User: The target is a phage tail protein from Enterobacterales, possibly just one domain of it, and the binder is an antibody Fv. Where do they meet?

Target: MAKKDLRSLAIAPRAGFRHKTVVVPEWDGATVILREASSGAWLRWREVAVKGEANPDETVKASIEDQITNNILADVTLFVDVLLDESGLQAFSNEDIPLVAESYGPVHARLLKEALDLSKQDIETAEKK

Starting Fv: VH: QVQLKESGPDLVQPSQTLSLTCTVSGFSLTSYDVHWVRQPPGKGLEWVGTLEYDGSTYYNSALKSRLSISRDTSKNQVFLKLSSLETEDTAMYYCTRSAQFQFTGIQFVYWGQGTSVTVSS VL: DIQMTQTTSSLSASLGDRVTFSCRASQDVGRHLNWYQQKPDGTVKLLIFYTFFLWSGVPSRFSGSGSGTDYSLTIANLEQEDFATYFCQQSKDYPFTFGSGTKLEIK

Backbone model:
Amino acid sequence: MAKKDLRSLAIAPRAGFRHKTVVVPEWDGATVILREASSGAWLRWREVAVKGEANPDETVKASIEDQITNNILADVTLFVDVLLDESGLQAFSNEDIPLVAESYGPVHARLLKEALDLSKQDIETAEKK
Amino acid sequence: QVQLKESGPDLVQPSQTLSLTCTVSGFSLTSYDVHWVRQPPGKGLEWVGTLEYDGSTYYNSALKSRLSISRDTSKNQVFLKLSSLETEDTAMYYCTRSAQFQFTGIQFVYWGQGTSVTVSS
Amino acid sequence: DIQMTQTTSSLSASLGDRVTFSCRASQDVGRHLNWYQQKPDGTVKLLIFYTFFLWSGVPSRFSGSGSGTDYSLTIANLEQEDFATYFCQQSKDYPFTFGSGTKLEIK
Repeated sequence: MAKKDLRSLAIAPRAGFRHKTVVVPEWDGATVILREASSGAWLRWREVAVKGEANPDETVKASIEDQITNNILADVTLFVDVLLDESGLQAFSNEDIPLVAESYGPVHARLLKEALDLSKQDIETAEKK
Repeated sequence: QVQLKESGPDLVQPSQTLSLTCTVSGFSLTSYDVHWVRQPPGKGLEWVGTLEYDGSTYYNSALKSRLSISRDTSKNQVFLKLSSLETEDTAMYYCTRSAQFQFTGIQFVYWGQGTSVTVSS
Repeated sequence: DIQMTQTTSSLSASLGDRVTFSCRASQDVGRHLNWYQQKPDGTVKLLIFYTFFLWSGVPSRFSGSGSGTDYSLTIANLEQEDFATYFCQQSKDYPFTFGSGTKLEIK
């Protein structure tokens, strides 16, 4: 069996991230893997969220204004980062953000919250050490 | 442009009711939460209460028995009423708007200039 | 209620210095921790939200860190405009609460 190279291990979607497997009843019982958000995803989230509140993108807003807000677009940048298929690969890329935002709803928000909560549990564990 | 401006009396007497108005522009009151924050002279900031976009209110427990926050969405106005005034209610009063971020909590993004209120006999 | 403690009421520093402000919560606030700047004229501005993120237009010499109950604001390379009072504020739970503030004064 060939050894996995260090480069592939270090950049795999789950490499060094907390994760858990979740069954999504609303998606016909699909199995997904949630991971904690990467630092890159949080930087993209901040860029979209802050820009939308301070200097709204009038062009983007005009095309999708009836269905989503800049806050939804920002949260979707985190969502596409944390959602892995059952094989451990990202189900969506950053290029999919506008498409996902059009259908973003309570199930997506629940899954994102579960992914973000993965980081909170380690803060308590680390403090006890 | 998002703007908030506080208005109301600058001098009131103990036991009276303070009535303040926050006039907003650049956003809808049915889409964003508006908050009241005050600062007594020489002291820190104190959250007074929140009017959420859906009309729900949350009050600082220290003030809850004397506090009422309401709105008129058609006039873009949020109101603060604080009854049974005491000299300790002397403060600069600010209204603020938070962003609608779902997972990072509430932050007071846009602030009015503040209105100074003195409670004195 | 979650109490926010800023034990230092004032700091003195010179232009170009690096300063760090400390803020402690009475319980874990889960990084729901914001920093505000208040100028002497009473103007208040959001600097940092969610412990780390700079608001729009805030210079990169400002940074935030922390987790759990212990949080910090750092200003590198102090400029004239940075001499103000700095407040931390938690938004984990109602009532939202502020620290008492730390005034940064010119030395």

Expert: On a mostly helical surface, where the target's W42, W45, V50, L112 and L116 lie among charged residues such as R46, E53 and D75. All structures and binding outcomes here come from computation, not measurement. Numbering is sequential along each chain, not an antibody scheme. Binder residues are marked HC (heavy chain) or LC (light chain); unmarked ones are the target's.

User: What does HC Q100→L do in CDR-H3?

Expert: It is predicted to bind better and becomes the parent sequence. The backbone hydrogen bond at this position moves from N71 to E53, while HC Y32 gains contact with I64 and LC W55 with A54. Leucine may help the loop settle, since the bond itself needs no particular side chain.

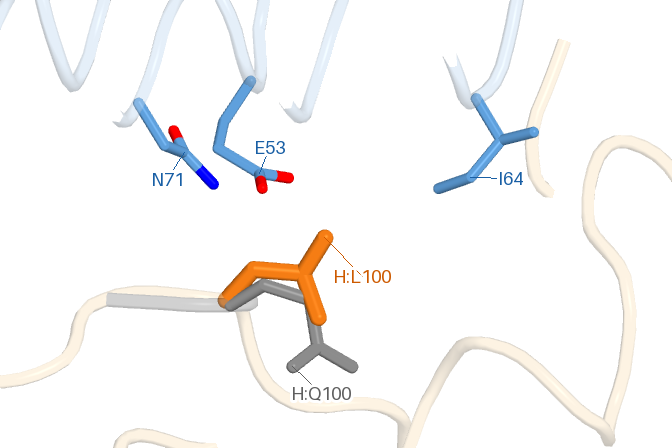
HC Q100→L near E53, I64 and N71, with the old side chain gray, the new one orange and target residues blue. In every panel, a dashed line is a polar contact in that particular model; the description keeps to bonds found in a majority of the models.

User: And HC S31→R, in CDR-H1?

Expert: Expect a weaker binder, so serine stays. Arginine reaches I68 as well as I64, but the pose shifts, parting LC Y50 from W42 and LC W55 from A54. A long, charged side chain probably suits these isoleucines poorly.

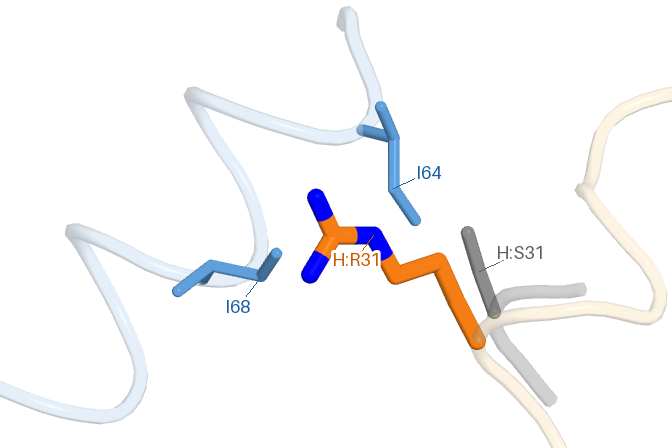
HC S31→R with the target's I64 and I68.

User: What about LC F49→Y, in the framework?

Expert: This variant is predicted to bind far worse and is dropped. Phenylalanine rests against W45 and V50; with tyrosine, no reliable complex emerges. The added hydroxyl may lack room or a polar partner there.

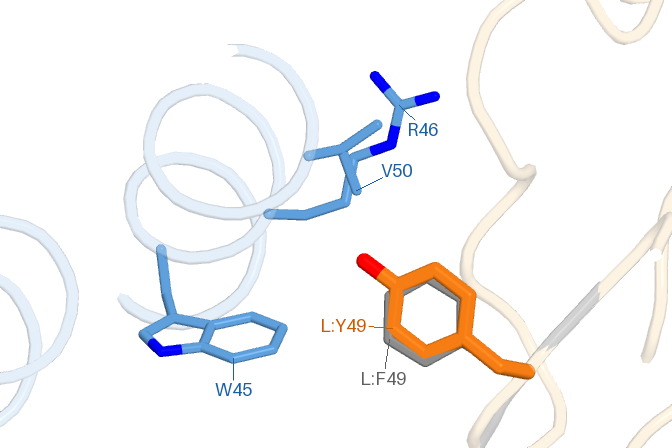
LC F49→Y overlaid on the parent's pose, near W45, R46 and V50.

User: Suppose HC S31→N, HC L100→F and LC F53→Y come together?

Expert: The combination is expected to be a far weaker binder and is discarded. In the parent sequence, HC S31 touches I64, the HC L100 backbone bonds to E53, and LC F53 lies against W42, W45 and R46. The variant has no dependable pose, and no single substitution can be blamed.

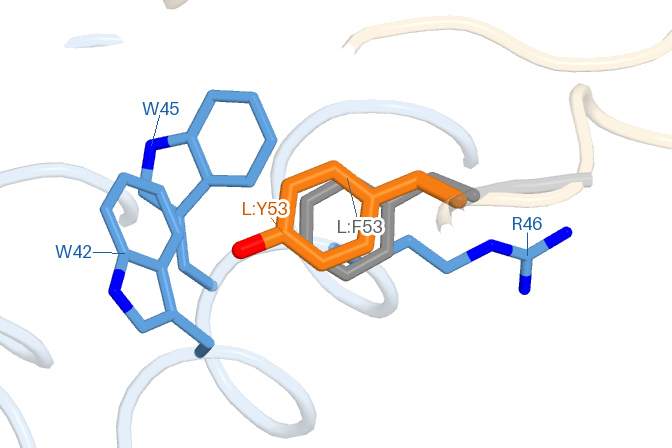
LC F53→Y overlaid on the parent's pose, near W42, W45 and R46.

User: How does HC F103→Y fare in CDR-H3?

Expert: Predicted binding is about the same, so phenylalanine remains. Both rings meet D75, L112 and L116, with tyrosine trading K113 for I123. This partly polar patch seems to tolerate a hydroxyl.

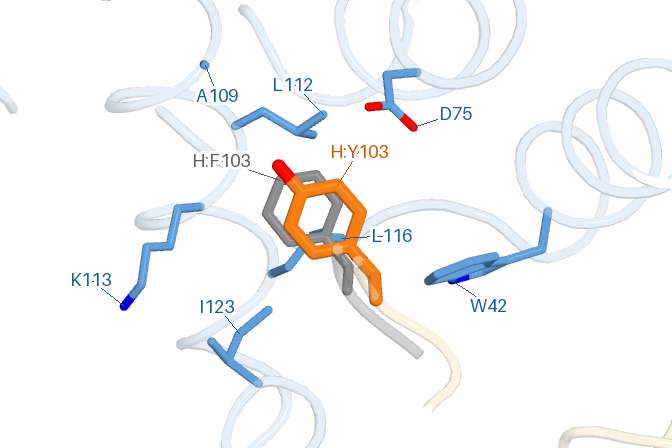
HC F103→Y among target residues including D75, L112, K113, L116 and I123.

User: What happens with LC F53→L, in CDR-L2?

Expert: That gives what is expected to be a stronger binder, and the new parent sequence. Leucine keeps the contacts with W42, W45 and R46. Meanwhile LC F52 reaches W42, and the LC W55 backbone hydrogen-bonds to R46. A smaller hydrophobic side chain plausibly lets the loop sit closer.

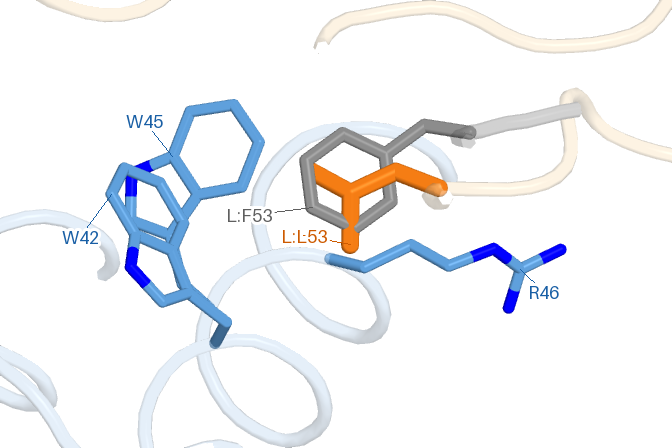
LC F53→L against W42, W45 and R46.

User: And HC D33→S, in CDR-H1?

Expert: It is predicted to bind about as well and is not kept. Neither residue touches the target consistently. The pose shifts, bringing HC Y58 against E127 and K128 and adding an HC L100 backbone bond to E53, without net benefit.

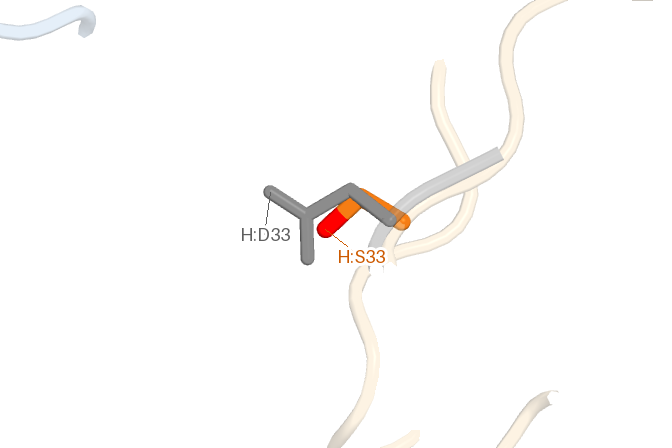
HC D33→S, with no target residue close enough to draw.

User: What does LC F49→Y do in this parent sequence?

Expert: Again it is predicted to bind far worse, and phenylalanine stays. The ring's fit against W45 and V50 gives way to an uncertain pose. The same result in both backgrounds suggests this spot cannot accommodate the hydroxyl.

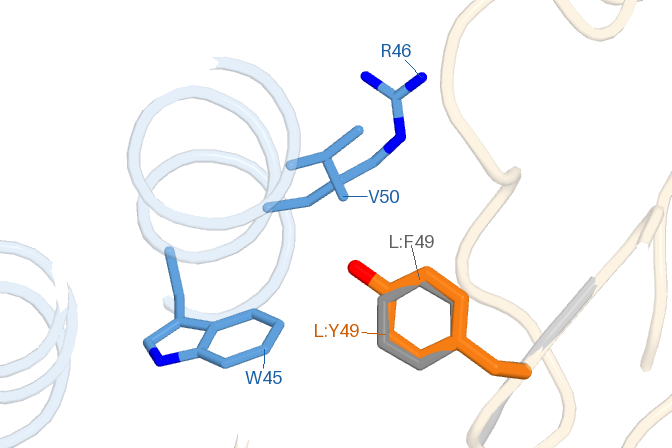
LC F49→Y superimposed on the parent's pose beside W45, R46 and V50.

User: How about HC R97→F with LC L53→P and LC D93→N?

Expert: A far weaker binder is expected, and none is retained. No trustworthy pose appears. Phenylalanine cannot form the salt bridge HC R97 makes with E53, and proline could distort CDR-L2 where it meets W42, W45 and R46. LC D93 has no lasting target contact. This step cannot separate their effects.

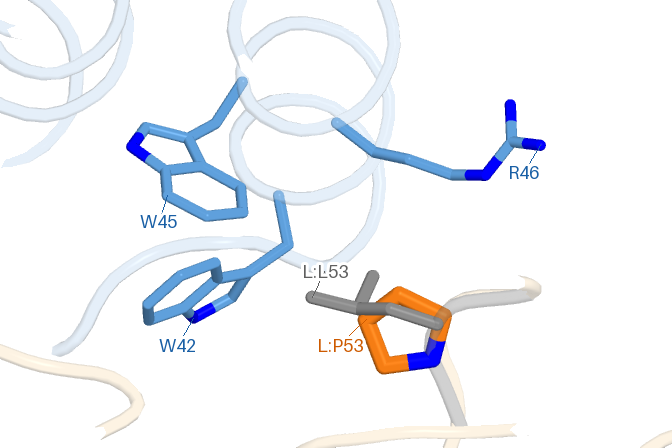
LC L53→P overlaid on the parent's pose, near W42, W45 and R46.

User: What if HC L100→Q restores the original residue?

Expert: The reversal is predicted to bind worse, so leucine stays. Here both versions make a backbone hydrogen bond to N71, so the contacts don't explain the difference. Still, leucine beats glutamine in both backgrounds.

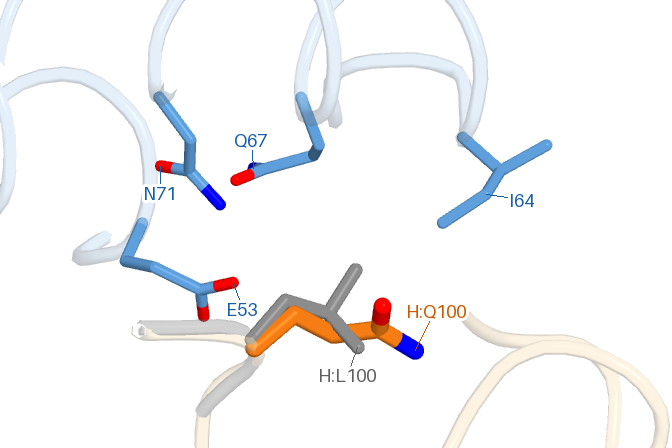
HC L100→Q near E53, I64, Q67 and N71.

User: And LC K92→Y, in CDR-L3?

Expert: Expected binding hardly changes, and the parent sequence stands. Lysine grazes T125 and tyrosine only brushes K120, so neither seems to contribute much.

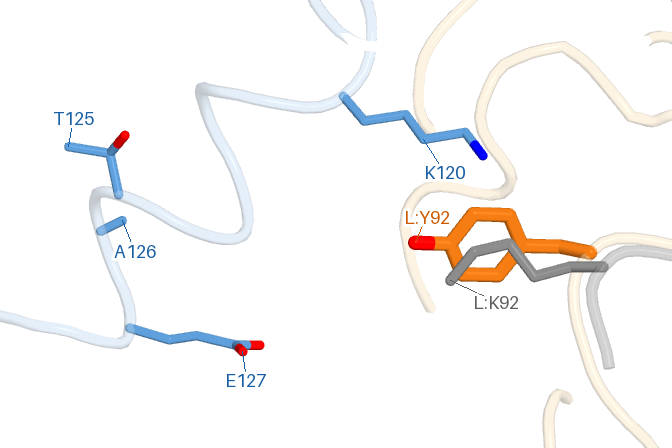
LC K92→Y near K120, T125, A126 and E127.

User: What comes of HC Y110→I, in CDR-H3?

Expert: It is predicted to bind much as before and is set aside. Tyrosine's hydrogen bond to the E53 backbone gives way to a faint contact with P56, and LC W55 loses A54. That bond appears dispensable.

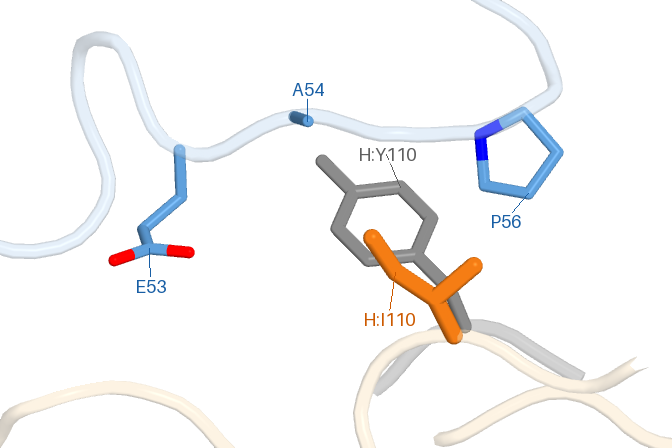
HC Y110→I near E53, A54 and P56.

User: What about HC Y110→K, LC L53→D and LC L54→W together?

Expert: This set is predicted to bind far worse and is left behind, with no credible pose. In the parent sequence, HC Y110 bonds to the E53 backbone, LC L53 meets W42, W45 and R46, and the LC L54 backbone bonds to R46. Burying aspartate against tryptophans could be costly, but its effect is not isolated.

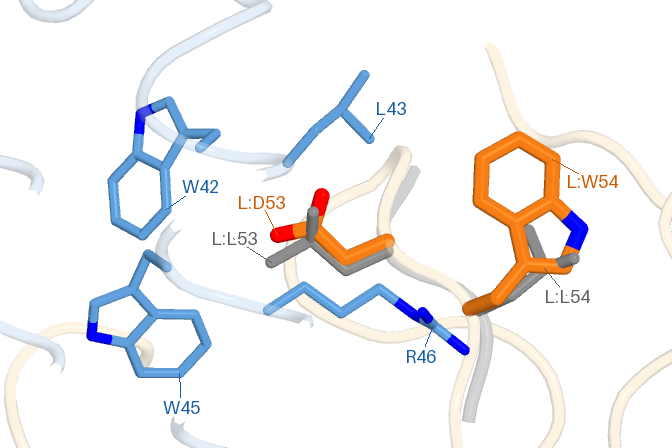
LC L53→D and LC L54→W overlaid on the parent's pose, near W42, L43, W45 and R46.

User: And HC Q102→N, in CDR-H3?

Expert: The variant is expected to be a comparable binder, so glutamine remains. A glancing contact with D75 becomes a hydrogen bond, which may merely replace bonds to water.

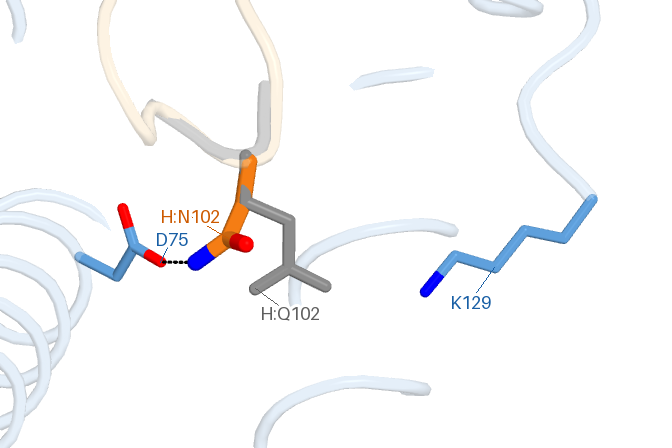
HC Q102→N near D75 and K129.

User: How do HC T104→V, LC H32→Y and LC K92→E fare together?

Expert: They are predicted to bind better, and all enter the parent sequence. Valine keeps threonine's contacts with W42 and W45 while replacing a hydroxyl with a methyl, which may suit those rings. In CDR-L1, tyrosine lies against K120 and hydrogen-bonds to it, where histidine had no stable contact. LC E92 loses lysine's light touch on T125. The credit belongs to the group.

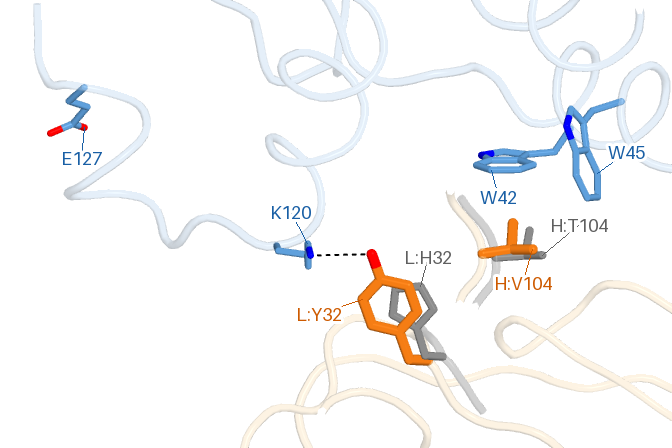
HC T104→V and LC H32→Y with W42, W45, K120 and E127.

User: What does HC Y110→H do?

Expert: Predicted binding is essentially unchanged, and tyrosine stays. In this parent sequence it only skims E53 and A54, and histidine skims E53, consistent with a peripheral position.

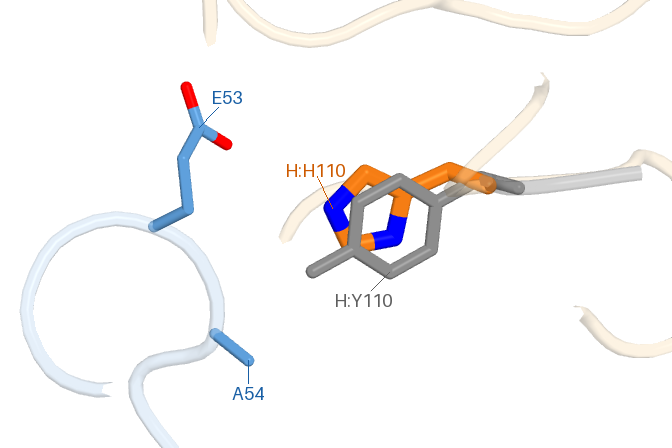
HC Y110→H near E53 and A54.

User: Which design is best overall?

Expert: The one carrying HC Q100→L, HC T104→V, LC H32→Y, LC F53→L and LC K92→E. It is predicted to bind far better than the start, with a confidently modelled interface.

Final Fv: VH: QVQLKESGPDLVQPSQTLSLTCTVSGFSLTSYDVHWVRQPPGKGLEWVGTLEYDGSTYYNSALKSRLSISRDTSKNQVFLKLSSLETEDTAMYYCTRSALFQFVGIQFVYWGQGTSVTVSS VL: DIQMTQTTSSLSASLGDRVTFSCRASQDVGRYLNWYQQKPDGTVKLLIFYTFLLWSGVPSRFSGSGSGTDYSLTIANLEQEDFATYFCQQSEDYPFTFGSGTKLEIK

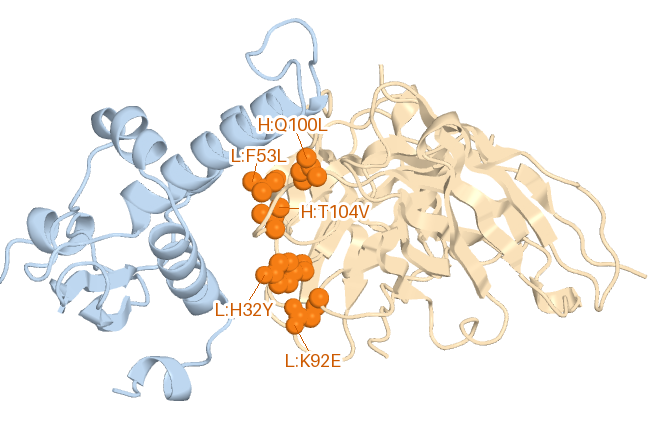
The final complex, with the target pale blue, the binder pale orange and side chains that differ from the start as orange spheres.

User: So what does this target want from a binder?

Expert: The predictions favor hydrophobic cover for W42, W45 and V50, supplied by LC F49, LC L53, LC W55 and HC F101, with LC Y50 and LC F52 alongside. Leucine is preferred to phenylalanine at LC 53 and to glutamine at HC 100. Either phenylalanine or tyrosine at HC 103 serves the L112 and L116 patch. HC V104 against the tryptophans and LC Y32 against K120 are favored as part of a group with LC E92.

The modelled polar anchors are the HC R97 salt bridge to E53 and backbone bonds from CDR-L2 to R46 and HC L100 to N71, though none is tested alone. The single substitutions tried at HC 33, HC 102, HC 110 and LC 92 matter little.

The predictions argue against tyrosine at LC 49 and arginine at HC 31. Tyrosine, proline and aspartate at LC 53 also deserve caution, though each appears only alongside other substitutions.